# Fitting an antibody to an Apple domain of plasma kallikrein

Start with a methionine. It sits in a loop of our target, an Apple domain of human plasma kallikrein, and both chains of our antibody Fv gather around it. Next door is an aspartate, so this small loop asks for both nonpolar packing and a charged partner.

Target sequence: CHSKIYPGVDFGGEELNVTFVKGVNVCQETCTKMIRCQFFTYSLLPEDCKEEKCKCFLRLSMDGSPTRIAYGTQGSSGYSLRLC

Starting antibody: VH: EVQLLESGGGLVQPGGSLRLSCAASGFTVSKSFMSWVRQAPGKGLEWVSSITNLAGVTYYADSVKGRFTISRDNSKNTLYLQMNSLRAEDTAVYYCARKHVGFDEDKKNKDVWGQGTTVTVSS VL: QAVLTQPASLSASPGASASLTCTLRSGINVGEYIIYWYQQKPGSPPQYLLRYFADIMKQQGSGVPSRFSGSKDASANAGILLISGLQSEDEADYYCMIPHENSMVFGGGTKLTVL

Structure prediction before any mutation:
């Protein structure tokens, strides 16, 4: 049971934290280690990145699903691996 | 086999209290997103309350805030709804439900509803 | 204005298709929401059918026949539940739901009659 990574998709929800990490897999690991984090978006927008690290948006919602989903973003989204 | 069984419904006067139970088998309640949804006689479905996996963050419909409390007992693998200050409009069948997260298929992560327990609030 | 609107009833013949709509109010966009569908037969609890966001992001409930499918009509701002090859057992109430503003919001339900 492994959560799929969805390229080009932003998973919206309540913001828990934003951290800078090196890669989408590290973003997913960060969400997985945070007990309240349900899903994440890892941004590849130039303004969200410094020195090979980019913003990792850590989020939750009432039912664990994104409350809004947007296509056409520069980044990737996925779920906490604890939800598997 | 994932199953949910509600109990604790009954007849109660306005202003009274009841506690509903939802015994779960085949999965761990504290690792799941759980909800209470009610249905008044002849009416549609109305969400009441939810509790998130692990961290246990709770959410309530405006119509029940301050009167109802969702909780769980991990040692009994059971979800609860404490209903206080009951009103006639709270009369309904109350269902507990488990919600699967994401789009992956997994037999143990089924979305499932219980059979319901009836609450009647009548003078 | 209700967040979700469903027609109260719909009739269709055995073997035909039924297209059940779940219209979102103005100001919110169906393209941004996962649409959940539930079936409820008389005297029974609701049963989860499926969820649909997009063709690559959808999930069929366990044991739900493939003749049930979800889609969206962006011009109508609506989620769609399509039931093809209608059988008498498909006669039921059907509810849509979206998570909205920290709530589970249900539509009013559609009674499907198979004649």
């Amino acid at each position: 049971c492994h959560s799929k990574i969805y390229p080009g998709v932003d998973f919206g929800g309540e913001e828990l934290n934003v951290t800078f990490v090196k890669g989408v897999n590290v973003c997913q690991e960060t969400c997985t280690k945070m007990i309240r984090c349900q899903f994440f978006t890892y941004s590849l927008l130039p303004e969200d990145c410094k020195e090979e690290k980019c913003k990792c948006f850590l989020r939750l919602s009432m039912d664990g699903s994104p409350t809004r989903i947007a296509y056409g973003t520069q980044g990737s989204s996925g779920y906490s691996l604890r939800l598997c | 086999e994932v199953q949910l069984l509600e109990s604790g419904g009954g007849l109660v006067q306005p202003g009274g209290s009841l506690r509903l139970s939802c015994a779960a088998s085949g999965f761990t309640v504290s690792k799941s997103f759980m909800s209470w949804v009610r249905q008044a006689p002849g009416k549609g479905l109305e969400w009441v309350s939810s509790i998130t996996n692990l961290a246990g963050v709770t959410y309530y419909a405006d119509s029940v805030k301050g009167r109802f409390t969702i909780s769980r007992d991990n040692s009994k693998n059971t979800l609860y709804l404490q209903m206080n200050s009951l009103r006639a409009e709270d009369t309904a069948v109350y269902y507990c439900a488990r919600k699967h997260v994401g789009f992956d298929e997994d037999k143990k992560n089924k979305d499932v509803w219980g059979q319901g327990t009836t609450v009647t609030v009548s003078s | 204005q209700a967040v979700l609107t469903q027609p109260a009833s719909l009739s269709a013949s055995p073997g035909a298709s039924a297209s059940l709509t779940c219209t979102l109010r103005s100001g919110i966009n169906v393209g941004e929401y996962i649409i959940y569908w539930y079936q409820q037969k008389p005297g029974s609890p609701p049963q989860y059918l499926l969820r649909y966001f997009a063709d690559i992001m959808k999930q069929q409930g366990s044991g739900v026949p493939s003749r049930f499918s979800g889609s969206k009509d962006a011009s109508a701002n609506a989620g769609i539940l399509l039931i093809s090859g209608l059988q008498s057992e498909d006669e039921a109430d059907y509810y849509c739901m979206i998570p909205h503003e920290n709530s589970m919001v249900f539509g009013g339900g559609t009674k499907l009659t198979v004649l």

All the structures and outcomes here come from computer prediction, and none has been measured in the laboratory. Numbering runs sequentially along each chain, without an antibody scheme. Antibody residues are marked heavy-chain or light-chain, and all others belong to the target.

Our methionine is Met62, initially surrounded by heavy-chain Phe33, Trp47, Thr52 and Tyr59 and light-chain Met104. Its neighbour Asp63 pairs with heavy-chain Lys99, while the light chain covers the strand from Arg68 to Tyr71. Each mutant is built on and compared with the best design so far, which we call the parent.

## 1. Heavy-chain Phe33Lys

Heavy-chain Phe33Lys is predicted to be strongly deleterious. In the parent, this CDR-H1 ring lies against Gln38, Met62, Asp63, Gly64 and Leu83. With lysine, the complex cannot be placed reliably, so we have no new contacts to read. A flexible, charged side chain is probably a poor substitute for a broad aromatic face. We keep phenylalanine.

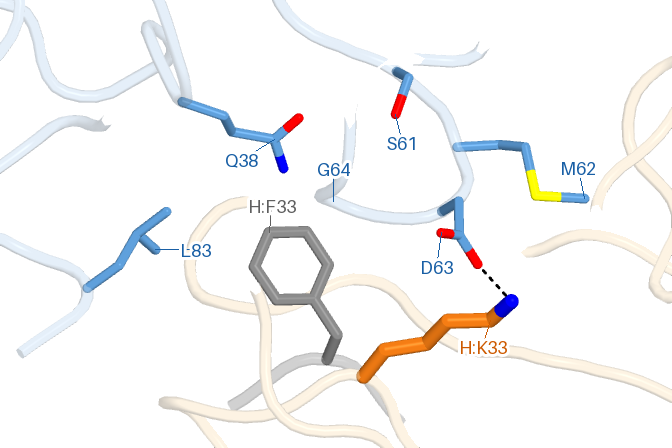
Heavy-chain Phe33Lys, with the old side chain gray, the new one orange, and target residues including Gln38, Met62 and Leu83 blue. The close-ups each come from a single predicted structure, whose polar contacts are dashed; the text counts only contacts that most of the models share.

## 2. Light-chain Met104Arg

Light-chain Met104Arg is predicted to boost binding. This CDR-L3 position trades packing against Met62 for packing and a salt bridge with Asp63. Pairing opposite charges may help, but so may simply removing the methionine, and this comparison cannot separate the two. The mutant becomes our parent.

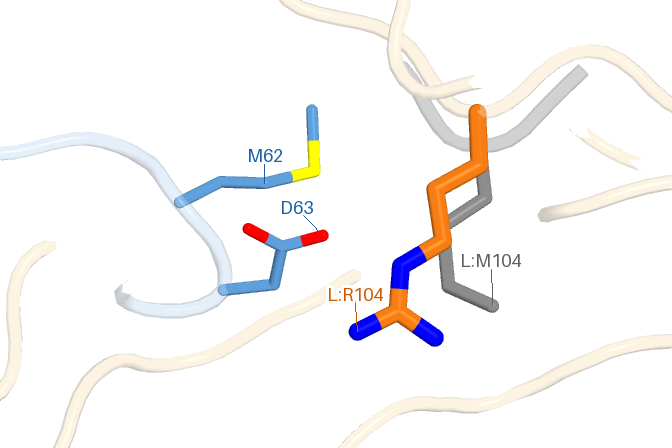
Light-chain Met104Arg beside target Met62 and Asp63.

## 3. Heavy-chain Lys99Tyr + light-chain Asn102His

Together, heavy-chain Lys99Tyr + light-chain Asn102His are predicted to be neutral. In CDR-H3, we lose the lysine's salt bridge to Asp63 and hydrogen bond to Ser65, and tyrosine finds no lasting partner. In CDR-L3, histidine hydrogen-bonds to Glu14, which asparagine only grazes. A gain may be offsetting a loss. The parent stays.

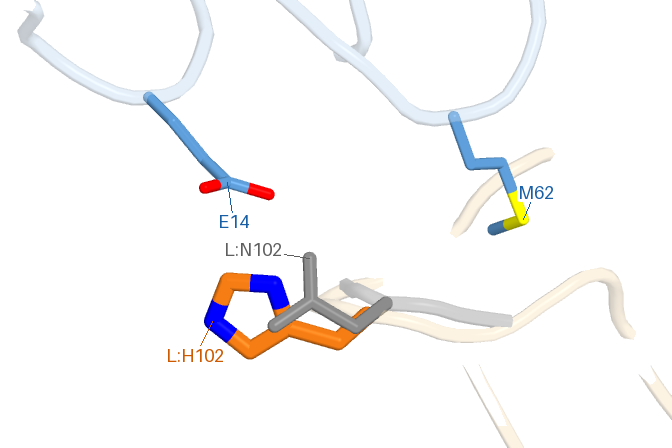
Light-chain Asn102His near target Glu14 and Met62.

## 4. Heavy-chain Phe33Tyr

Heavy-chain Phe33Tyr comes out level in the prediction. The ring still covers Met62 through Gly64 and adds a hydrogen bond to Gln38, but it leaves Leu83, and light-chain Arg104 loses its salt bridge. An aromatic face seems to be what matters, with no net reward for the hydroxyl. Phenylalanine remains.

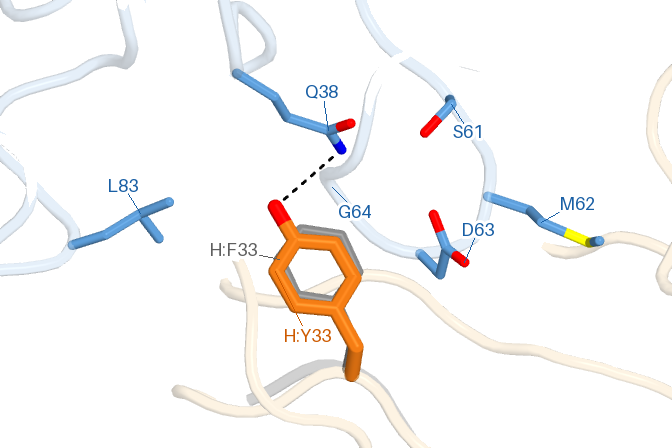
Heavy-chain Phe33Tyr with target Gln38, Leu83 and the loop from Ser61 to Gly64.

## 5. Heavy-chain Phe33Gln + light-chain Phe53Val

The predicted effect of heavy-chain Phe33Gln + light-chain Phe53Val is negative. Glutamine hydrogen-bonds to Gln38 and the Met62 backbone, but gives up the ring's packing on Met62 and Leu83. Valine, in CDR-L2, still meets Ile69 and Tyr71. Both mutations remove an aromatic ring, so either could be responsible, and we carry neither forward.

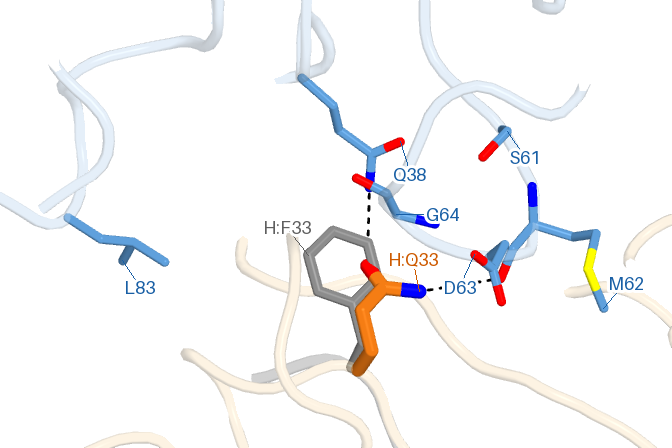
Heavy-chain Phe33Gln among target Gln38, Met62, Asp63 and Leu83.

## 6. Light-chain Arg104Ala

Light-chain Arg104Ala leaves predicted binding about where it is. Alanine loses the salt bridge to Asp63 and only brushes Met62. That tells us something about mutant 2: the bridge looks dispensable, and the gain there may owe more to removing methionine. Arginine stays in the parent.

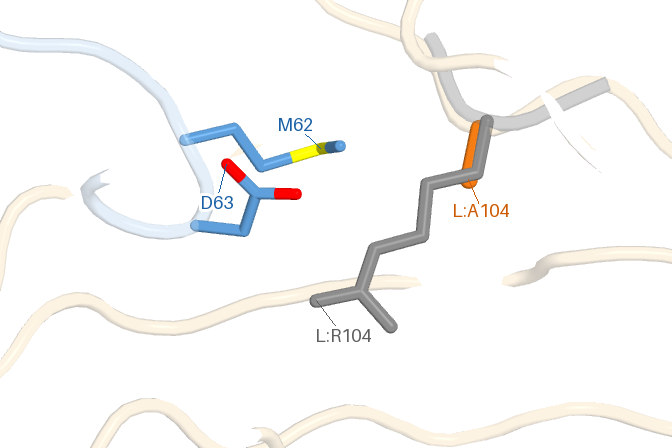
Light-chain Arg104Ala next to target Met62 and Asp63.

## 7. Light-chain Ser103His

For light-chain Ser103His, the predicted effect is neutral. Serine and histidine alike make only glancing contact with Met62. This CDR-L3 position appears too peripheral for the larger side chain to be useful, and we leave it alone.

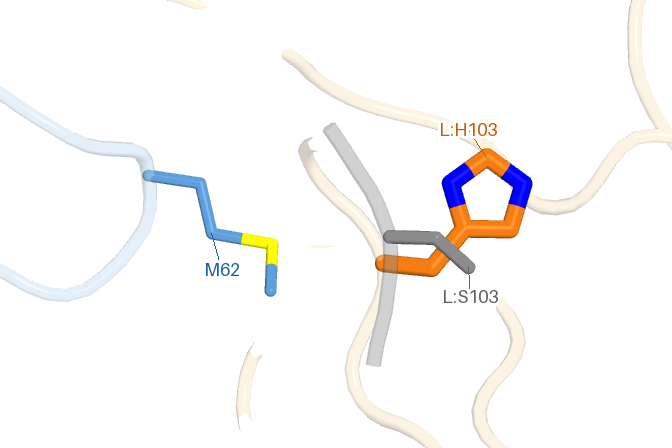
Light-chain Ser103His near target Met62.

## 8. Heavy-chain Val101Pro

Heavy-chain Val101Pro is predicted to stabilize the complex. The CDR-H3 valine rests on Gly64, Tyr79 and Leu83. Proline keeps Gly64 and Leu83, exchanges Tyr79 for Ser65, and makes a backbone hydrogen bond to His2. Elsewhere, heavy-chain Asn53 gains a hydrogen bond to Gln38. Because proline restricts the backbone, it may hold the loop in a shape that suits this surface. This is our new parent.

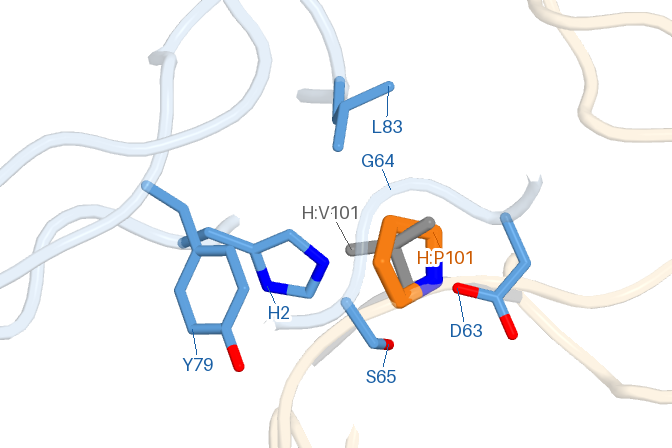
Heavy-chain Val101Pro with target His2, Gly64, Ser65, Tyr79 and Leu83.

## 9. Light-chain Phe53Val

On its own, light-chain Phe53Val is predicted to diminish binding. Both side chains touch Ile69 and Tyr71, so the partners alone do not explain it. Perhaps the ring covers them more fully than valine can. This mutation could also account for some of the loss in mutant 5. We retain the ring.

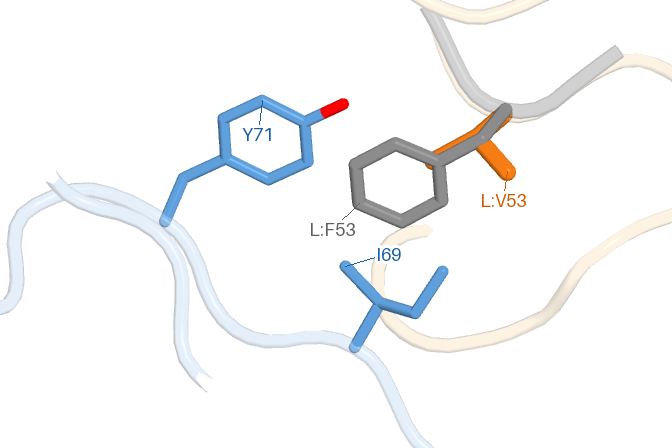
Light-chain Phe53Val against target Ile69 and Tyr71.

## 10. Heavy-chain Pro101Tyr + light-chain Glu32Gln

Heavy-chain Pro101Tyr + light-chain Glu32Gln comes out far behind in the prediction. Tyrosine holds on to Leu83 but loses His2, Gly64 and Ser65. In CDR-L1, glutamine turns the salt bridge with Arg68 into a hydrogen bond. Heavy-chain Lys99 also loses its bridge to Asp63, and light-chain Tyr36 its bond to Ser65. The bulky tyrosine may disturb the fit around the central loop, though we cannot separate the mutations. Both are dropped.

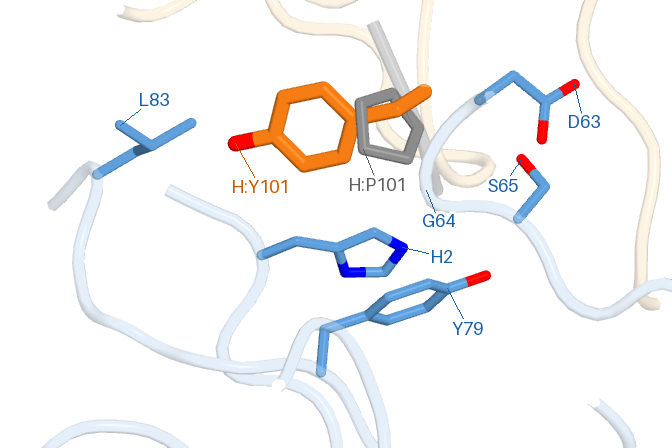
Heavy-chain Pro101Tyr among target His2, Gly64, Ser65 and Leu83.

## 11. Heavy-chain Thr52Val + light-chain Arg104Asn

The pair heavy-chain Thr52Val + light-chain Arg104Asn is predicted to destabilize the complex severely. In CDR-H2, threonine packs against Met62, whereas valine hardly reaches it. Asparagine keeps the Met62 contact that arginine makes in this parent, but loses the Asp63 bridge. Heavy-chain Ser50, Asn53 and Tyr59 lose contacts too, suggesting that CDR-H2 shifts, with either mutation a possible cause. The parent stands.

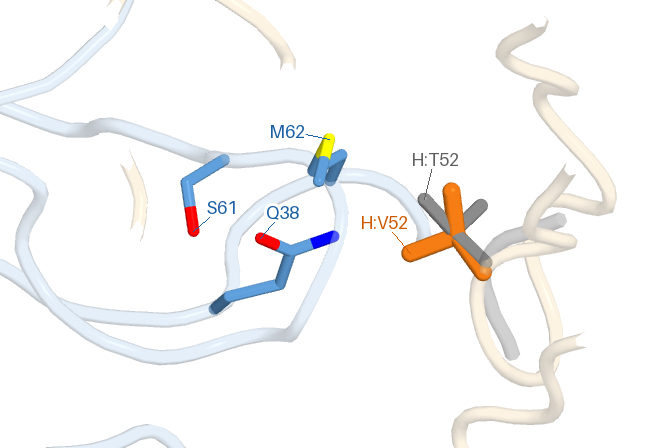
Heavy-chain Thr52Val beside target Gln38, Ser61 and Met62.

## 12. Heavy-chain Asp104Ser

Heavy-chain Asp104Ser is predicted to be deleterious. This CDR-H3 aspartate hydrogen-bonds to the backbone of Cys1 and leans on His2, while serine makes no persistent contact, perhaps because it is shorter and uncharged. We keep aspartate, with a caution: Cys1 begins the modelled domain, and its surroundings may differ in the whole protein.

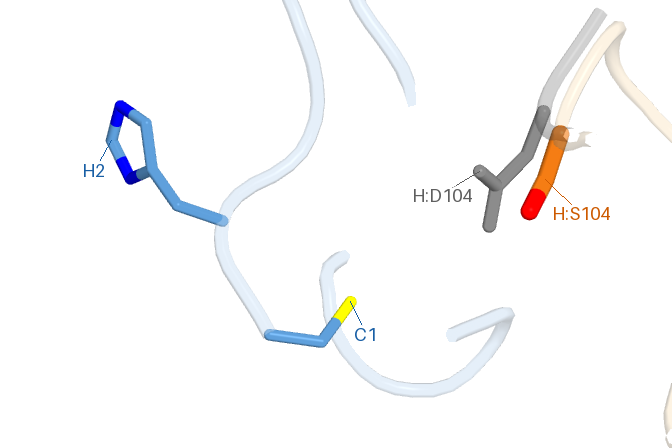
Heavy-chain Asp104Ser near target Cys1 and His2.

## 13. Heavy-chain Thr52Trp

With heavy-chain Thr52Trp, the predicted effect is negative. Tryptophan lands on Leu83 instead of Met62. Nearby, heavy-chain Ser50 parts from Met62, heavy-chain Asn53 from Gln38, and heavy-chain Ala55 from Arg36. The likely reading is that the space beside Met62 is too small for such a ring. Threonine stays.

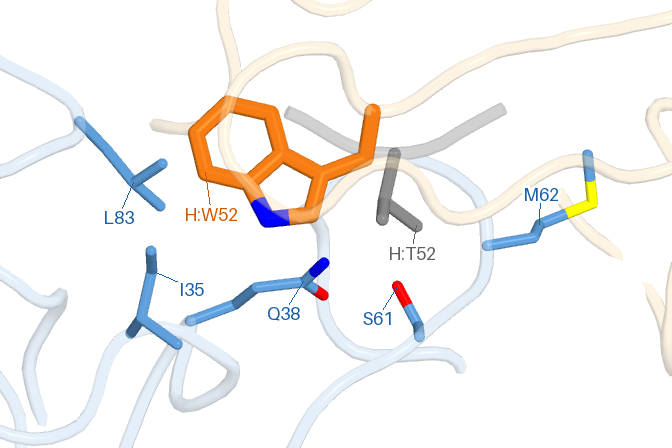
Heavy-chain Thr52Trp with target Ile35, Gln38, Met62 and Leu83.

## 14. Light-chain Met57Trp

Light-chain Met57Trp is predicted to diminish binding sharply. The CDR-L2 methionine lies against Tyr6 and Phe11. Tryptophan keeps Tyr6 and gains packing and a hydrogen bond with Tyr71, but leaves Phe11. Hydrogen bonds to Gln38, Glu14 and Ser65 disappear elsewhere, so the rigid ring may win its local contacts at the expense of the wider fit. We keep methionine.

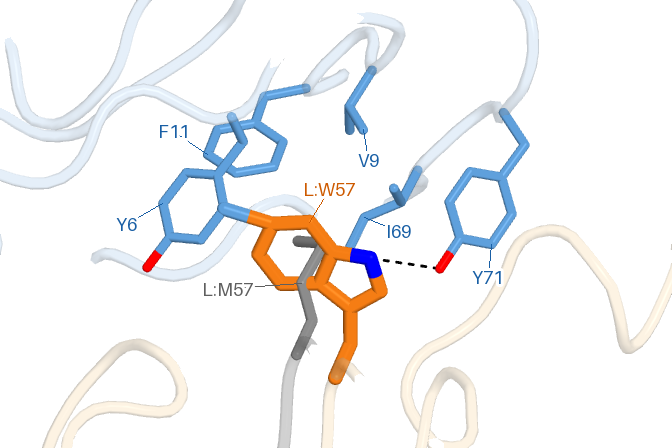
Light-chain Met57Trp among target Tyr6, Val9, Phe11 and Tyr71.

## 15. Heavy-chain His100Asn + light-chain Arg104Ala

Heavy-chain His100Asn + light-chain Arg104Ala makes little difference in the prediction. Asparagine gives up the CDR-H3 histidine's contact with Leu83, and alanine loses the Asp63 bridge and most of the contact with Met62. Neither original side chain appears essential, but with nothing gained, the parent is unchanged.

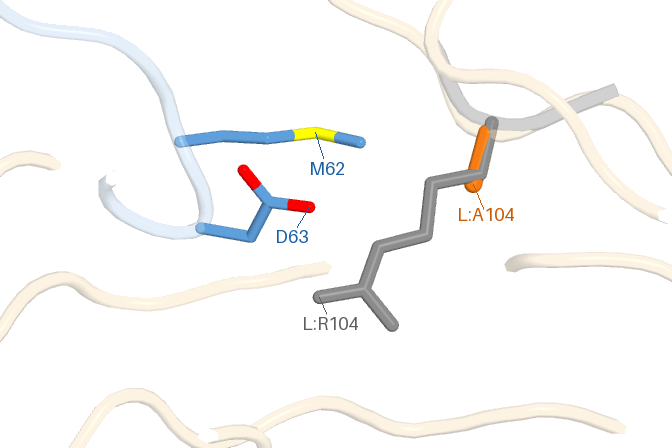
Light-chain Arg104Ala alongside target Met62 and Asp63.

## 16. Light-chain Glu32Phe + light-chain Pro99Leu

Light-chain Glu32Phe + light-chain Pro99Leu is predicted to be beneficial. Phenylalanine replaces the salt bridge to Arg68 with packing on Arg68 and Ala70, and the backbone hydrogen bond to Ile69 survives. Remember that arginine offers a surface to lie against as well as a charge. In CDR-L3, leucine keeps proline's contact with Thr67 and also reaches Met62. Added nonpolar packing plausibly explains the gain, though we cannot assign it to either mutation. Both enter the parent.

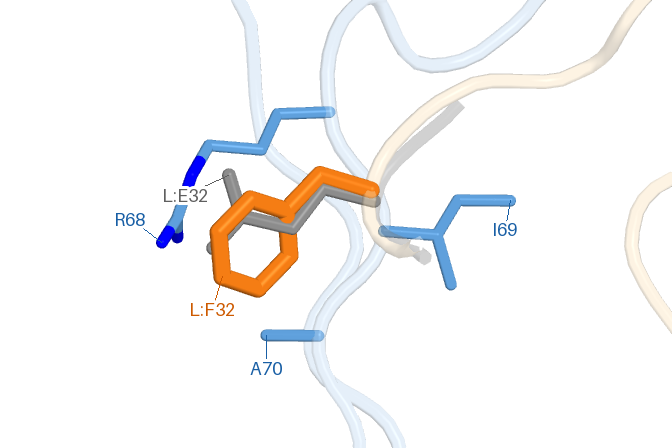
Light-chain Glu32Phe against target Arg68, Ile69 and Ala70.

## 17. Heavy-chain Gly102Phe

Heavy-chain Gly102Phe comes out even with the parent in the prediction. The CDR-H3 glycine only skims Ser65 and Tyr79, while phenylalanine settles against His2, Tyr79 and Leu83. The contacts do not explain why this extra packing earns nothing. Glycine remains.

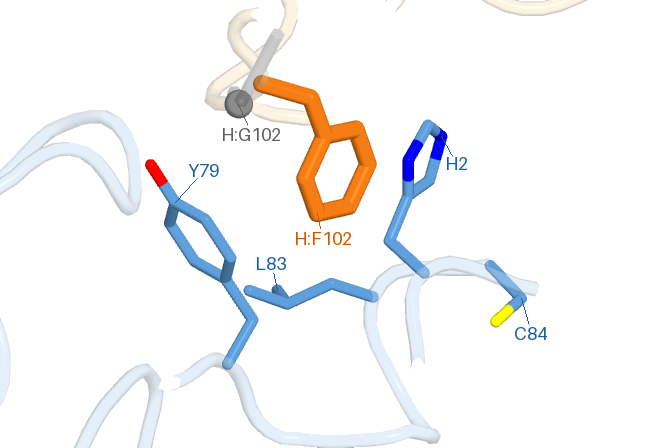
Heavy-chain Gly102Phe with target His2, Tyr79, Leu83 and Cys84.

## 18. Heavy-chain Phe103Trp

Heavy-chain Phe103Trp is predicted to be neutral. Phenylalanine makes faint contact with Tyr6 and Tyr79, whereas tryptophan packs against Tyr79 and hydrogen-bonds to it. This part of CDR-H3 may be exposed enough that the new bond merely replaces one to water. We do not adopt it.

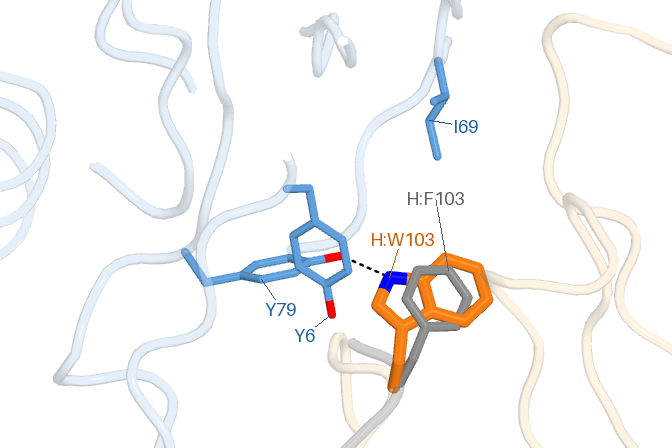
Heavy-chain Phe103Trp near target Tyr6, Ile69 and Tyr79.

## What this target wants

Our best design is mutant 16, which comes out far ahead of the start in the prediction, with a confidently modelled interface. It carries heavy-chain Val101Pro and light-chain Glu32Phe + Pro99Leu + Met104Arg.

Final antibody: VH: EVQLLESGGGLVQPGGSLRLSCAASGFTVSKSFMSWVRQAPGKGLEWVSSITNLAGVTYYADSVKGRFTISRDNSKNTLYLQMNSLRAEDTAVYYCARKHPGFDEDKKNKDVWGQGTTVTVSS VL: QAVLTQPASLSASPGASASLTCTLRSGINVGFYIIYWYQQKPGSPPQYLLRYFADIMKQQGSGVPSRFSGSKDASANAGILLISGLQSEDEADYYCMILHENSRVFGGGTKLTVL

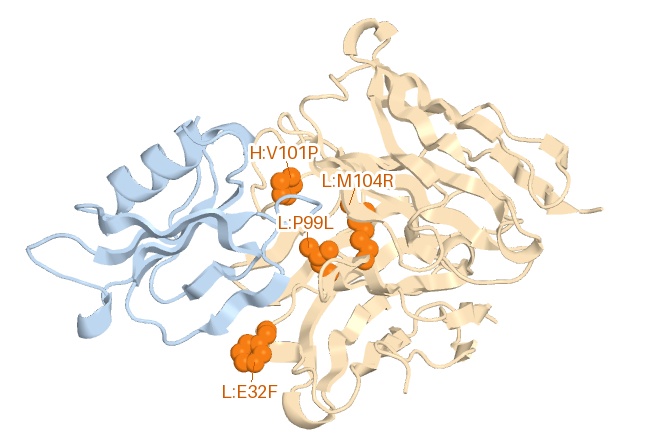
The whole final complex, with the target pale blue, the antibody pale orange, and side chains that differ from the start as orange spheres.

So we return to Met62. The predictions favor close packing around it and its loop: phenylalanine or tyrosine at heavy-chain 33, a compact threonine at heavy-chain 52, and proline at heavy-chain 101 against Gly64 and Leu83. Heavy-chain Lys99 and light-chain Arg104 pair with Asp63, although alanine does about as well as that arginine.

Along the strands, the predictions favor nonpolar coverage: a ring at light-chain 53 over Ile69 and Tyr71, a flexible methionine at light-chain 57 beside Tyr6, and light-chain Phe32 and Leu99 taken together. At the start of the domain, they prefer aspartate to serine at heavy-chain 104.

They disfavor lysine at heavy-chain 33, valine at light-chain 53, and tryptophan at heavy-chain 52 or light-chain 57, while extra bulk at heavy-chain 102 or 103 brings no benefit. In these models, a new contact seems to be worth less than an undisturbed fit around the methionine and its loop.